Student: The target is a bacterial ferredoxin: MPSITFVHPDGRAQRIDGGDGESAMQAATRHDVNGILAECGGNAMCATCHVYVDEDWLARLPAMGDDEDALLDGAAAERRANSRLSCQIKLAADLDGLVLNLPDRQL

The starting nanobody is: QLQLVESGGGLVQAGGSLRLSCTASGSTSYMGWFRQGPGKEREFVAYILVLVGSTYYADSVKGRFTISRDNAKNTLYLQMNSLKSEDTAVYYCAAIPPTGELKLVWGKGTRVTVSS

Tutor: All structures and outcomes here are computed predictions, not measurements.

Student: Numbering each chain sequentially, the first mutant changes the binder by p.Leu49Asn, p.Val52Gly and p.Gly100Asp. How does it fare?

Tutor: The starting binder cannot be placed reliably on the target, so its contacts are unknown. The mutant ranks lower and is also unplaced. The start remains the baseline, the best design so far, on which each mutant is built.

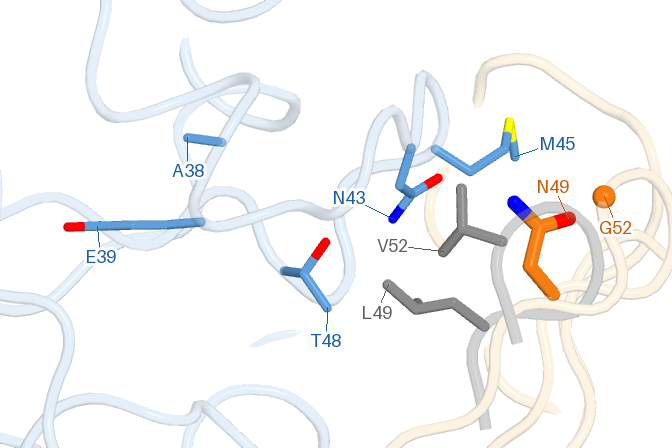
Binder p.Leu49Asn and p.Val52Gly near target Glu39, Met45 and Thr48, with old side chains gray, new ones orange and target residues blue. The close-ups each come from a single predicted structure, whose polar contacts are dashed; the text goes by what most predictions agree on, which may be fewer bonds.

Student: What about p.Leu104Gly, which removes a hydrophobic side chain?

Tutor: The calculation disfavors it. Neither version has a dependable pose, so contacts cannot say why.

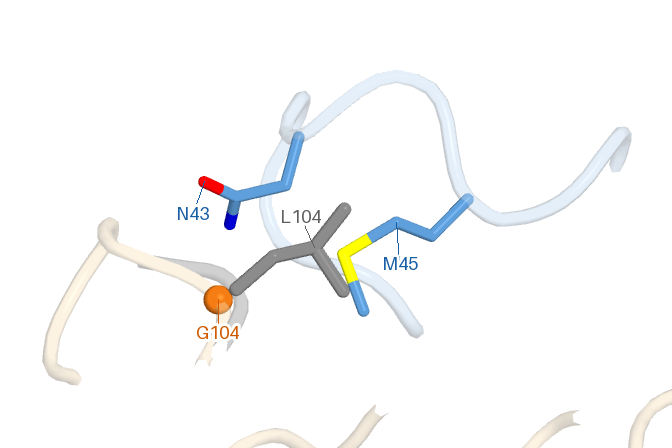
Binder p.Leu104Gly near target Asn43 and Met45, with the old binder overlaid on the new pose.

Student: And two polar replacements, p.Tyr47Ser and p.Leu104Asn?

Tutor: They give a poorer predicted binder, again of uncertain placement. Neither substitution can be blamed individually.

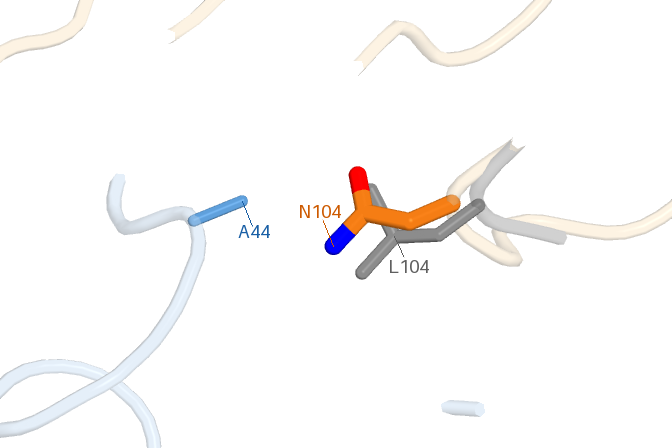
Binder p.Leu104Asn near target Ala44, with the old binder overlaid on the new pose.

Student: Suppose p.Leu104Asn comes with p.Leu51Phe and p.Lys103Ile instead?

Tutor: That also ranks lower, with no trustworthy structure to explain it.

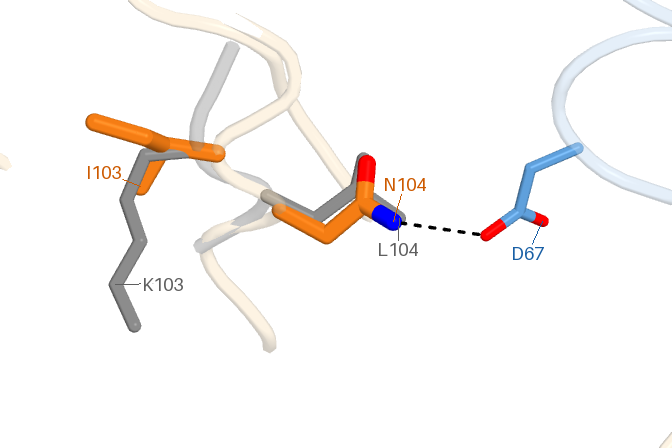
Binder p.Leu104Asn and p.Lys103Ile near target Asp67, with the old binder overlaid on the new pose.

Student: How does p.Leu102Gly do?

Tutor: Removing this leucine side chain is predicted to weaken binding. The pose stays unresolved, and the start is still the baseline.

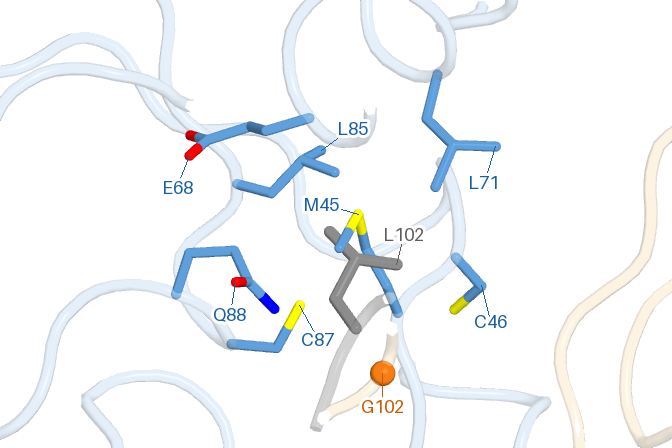
Binder p.Leu102Gly near target Glu68, Leu71 and Gln88.

Student: What happens with p.Ser29Met and p.Lys103His?

Tutor: The pair is favored and becomes the baseline, now with a credible pose. Binder Met29 rests against target Met45, while binder His103 only grazes target Asp67. Hydrophobic contact between the methionines may help settle the binder, but either substitution could be responsible.

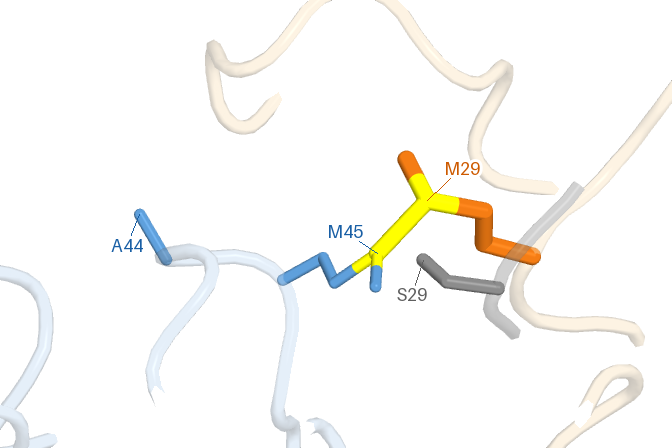
Binder p.Ser29Met near target Ala44 and Met45.

Student: Next is p.Leu102His. What does the leucine touch in this pose?

Tutor: It lies against target Asp67, Glu68, Leu71 and Gln88, all in helices. The mutant ranks far lower, and its pose becomes unreliable. A polar ring probably cannot reproduce leucine's nonpolar fit against Leu71, and the earlier glycine would supply no side chain at all.

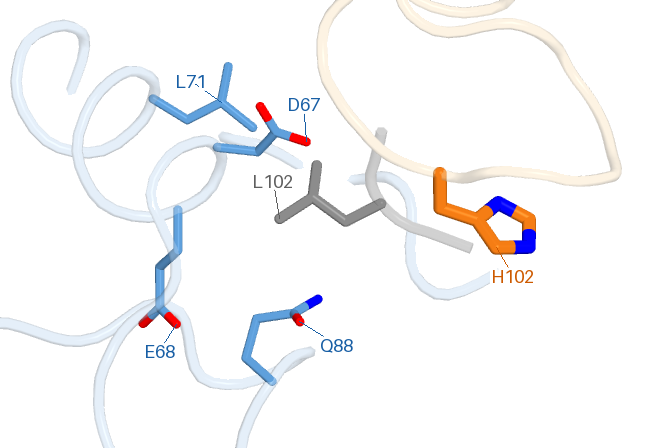
Binder p.Leu102His, overlaid on the earlier pose, near target Asp67, Glu68, Leu71 and Gln88.

Student: What about p.Tyr47Arg?

Tutor: Binder Tyr47 sits against target Gly74. The substitution is predicted to strengthen binding and is carried forward. Arg47 forms a hydrogen bond to the Gly74 backbone. Glycine leaves its backbone accessible, which likely suits a long, flexible hydrogen-bond donor.

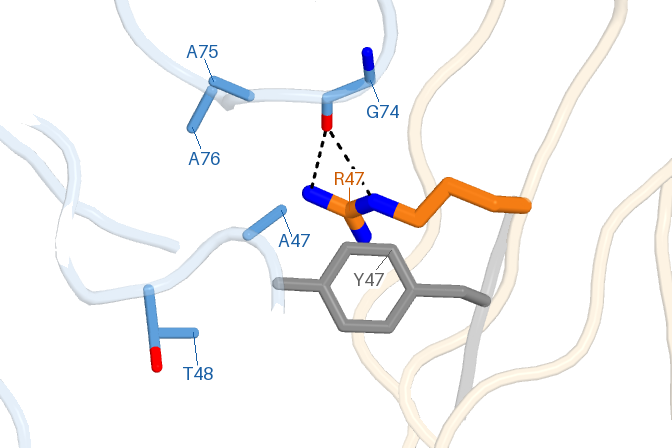
Binder p.Tyr47Arg near target Gly74, Ala75 and Ala76.

Student: Then p.Arg47Ile exchanges that donor to Gly74 for a branched hydrocarbon. What follows?

Tutor: It is disfavored. Binder Ile47 merely brushes target Leu71. Binder Tyr30 gains contact with target Ala47 and a hydrogen bond to its backbone, while binder Tyr56 shifts from target Gly74 to Leu107. These gains apparently do not repay the lost arginine bond.

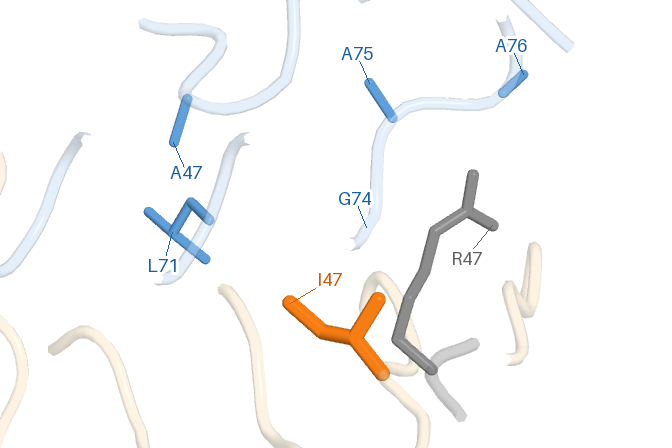
Binder p.Arg47Ile near target Ala47, Leu71 and Gly74.

Student: And p.Arg47Ser, offering Gly74 a small polar residue in place of arginine?

Tutor: It ranks lower, so Arg47 stays. Serine makes no lasting target contact, and binder Tyr56 again moves from target Gly74 to Leu107. Reach seems to matter as well as polarity.

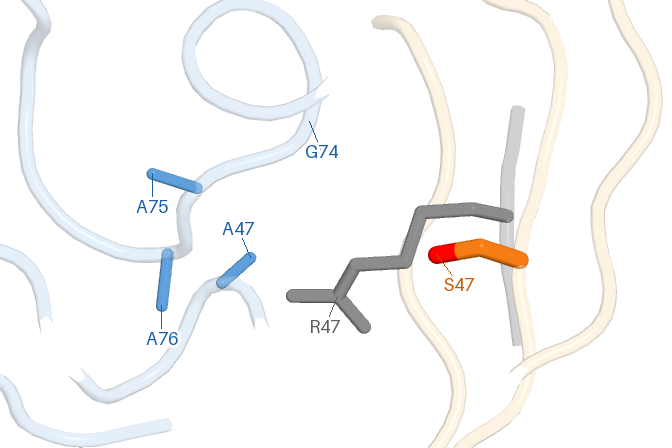
Binder p.Arg47Ser near target Ala47, Gly74 and Ala75.

Student: How about p.Met29Val, p.Ser54Gly and p.Tyr56Lys together?

Tutor: Beforehand, binder Met29 touches target Met45, Ser54 touches target Leu107, and Tyr56 touches target Gly74 and Ala76. The ranking is essentially unchanged, so the baseline stands. Val29 and Gly54 lack steady contacts, but Lys56 keeps Gly74 and hydrogen-bonds to the backbone of target Ala75, and binder Tyr30 gains target Cys46. Gains and losses may cancel.

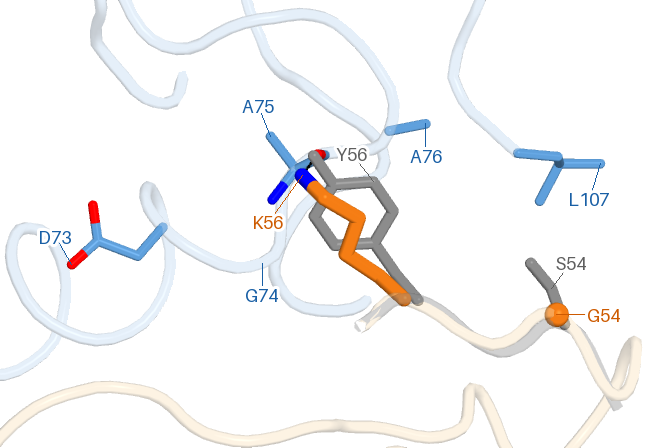
Binder p.Tyr56Lys and p.Ser54Gly near target Gly74, Ala75, Ala76 and Leu107.

Student: What does p.Tyr30Trp do?

Tutor: Binder Tyr30 leans on target Leu71. The mutant is a better predicted binder and becomes the baseline. Trp30 keeps Leu71 and also reaches target Cys46, so its larger ring plausibly bridges nonpolar surfaces on a helix and a loop.

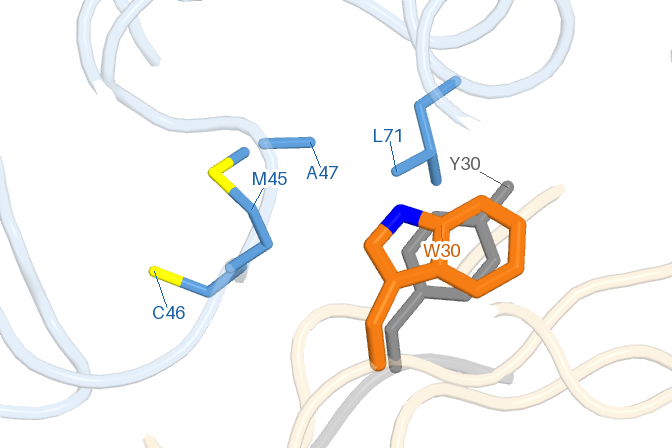
Binder p.Tyr30Trp near target Cys46 and Leu71.

Student: And the combination of p.Met29Phe, p.Tyr56Val and p.Gly100Glu?

Tutor: In this baseline, binder Met29 meets target Cys40, Tyr56 covers target Gly74, Ala75 and Ala76, and Gly100 skims target Asn43. The calculation favors the trio, and all are kept. Phe29 retains Cys40, Val56 retains Gly74 and Ala76, and Glu100 has only marginal contact with target Met45. Binder Leu49 gains target Thr48, while binder Leu102 loses target Asp67. The overall fit may improve, but no single substitution can take the credit.

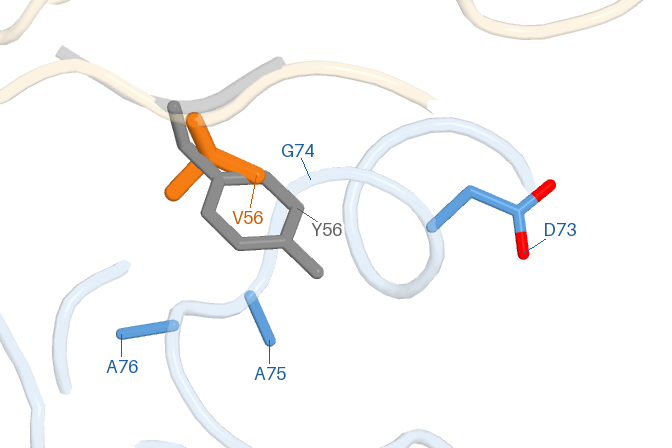
Binder p.Tyr56Val near target Gly74, Ala75 and Ala76.

Student: What about p.Leu51Phe on its own?

Tutor: Binder Leu51 also lies against target Cys40. Predicted binding is about the same, and leucine stays. Phe51 only just reaches target Glu39, so the extra bulk seems to add nothing.

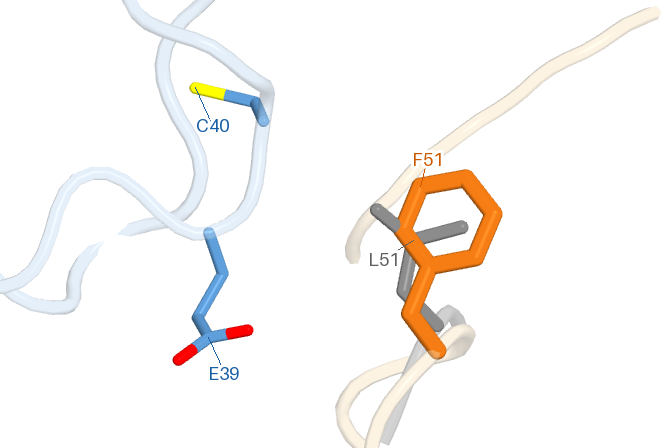
Binder p.Leu51Phe near target Glu39 and Cys40.

Student: How do p.Ile96Phe and p.Leu102Ala fare?

Tutor: Binder Ile96 contacts target Met45 and Leu71, and Leu102 contacts target Leu71 and Gln88. The pair is predicted to weaken binding. Phe96 adds target Ala44, but Ala102 holds no steady contact. Binder Leu49 also loses target Thr48, and binder Leu104 loses target Leu71. Shortening Leu102 is a plausible cause, given the glycine and histidine results, though Phe96 may contribute.

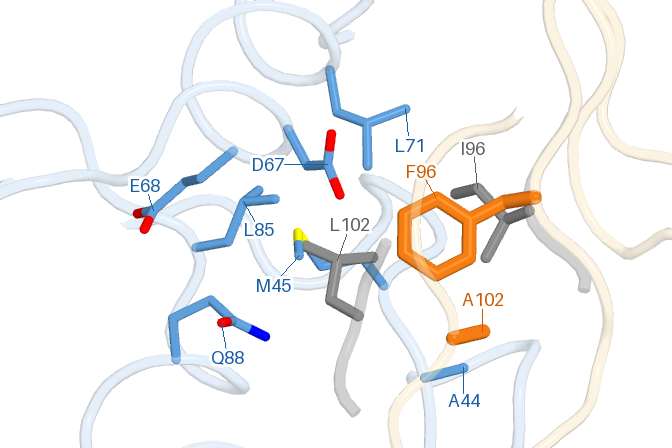
Binder p.Ile96Phe and p.Leu102Ala near target Ala44, Met45, Leu71 and Gln88.

Student: And p.Trp30Phe with p.Val56Ile?

Tutor: Binder Trp30 spans target Cys46 and Leu71, and Val56 touches target Gly74 and Ala76. This mutant ranks lower. Phe30 keeps only Leu71 and Ile56 only Ala76. Binder Leu49 picks up target Cys46 and binder Leu102 regains target Asp67, apparently without making up for those losses. The two substitutions' effects cannot be separated.

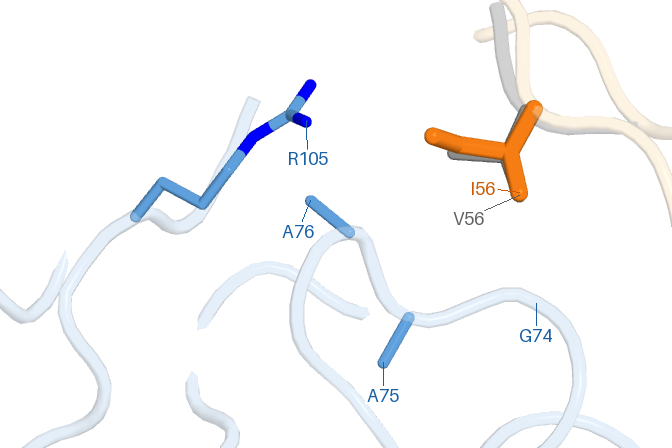
Binder p.Val56Ile near target Gly74, Ala75 and Ala76.

Student: Which design is best overall?

Tutor: The one carrying p.Ser29Phe, p.Tyr30Trp, p.Tyr47Arg, p.Tyr56Val, p.Gly100Glu and p.Lys103His: QLQLVESGGGLVQAGGSLRLSCTASGSTFWMGWFRQGPGKEREFVARILVLVGSTVYADSVKGRFTISRDNAKNTLYLQMNSLKSEDTAVYYCAAIPPTEELHLVWGKGTRVTVSS

It ranks far higher than the start, and its interface is predicted with moderate confidence.

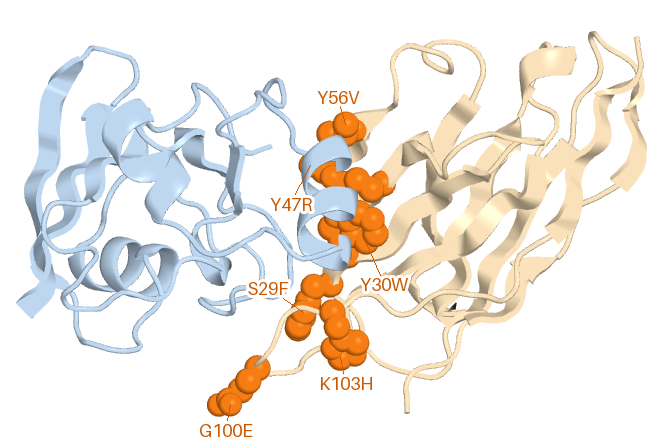
The final complex, with the target pale blue, the binder pale orange and side chains that differ from the start as orange spheres.

Student: So what does this target want from a binder?

Tutor: The predictions favor hydrophobic cover around target Leu71, supplied by binder Trp30, Ile96, Leu102 and Leu104, whose backbone also hydrogen-bonds to target Asp67. The best-supported binder choices are leucine at 102, a broad aromatic at 30 that also reaches target Cys46, and arginine at 47, long enough to bond to the backbone of target Gly74.

Around these, binder Phe29 and Leu51 meet target Cys40, and binder Val56 meets target Gly74 and Ala76. Those preferences are less certain, since 29 and 56 change only alongside other positions and 51 tolerates phenylalanine. The predictions argue against small or polar residues at 102, glycine and possibly asparagine at 104, and isoleucine or serine at 47.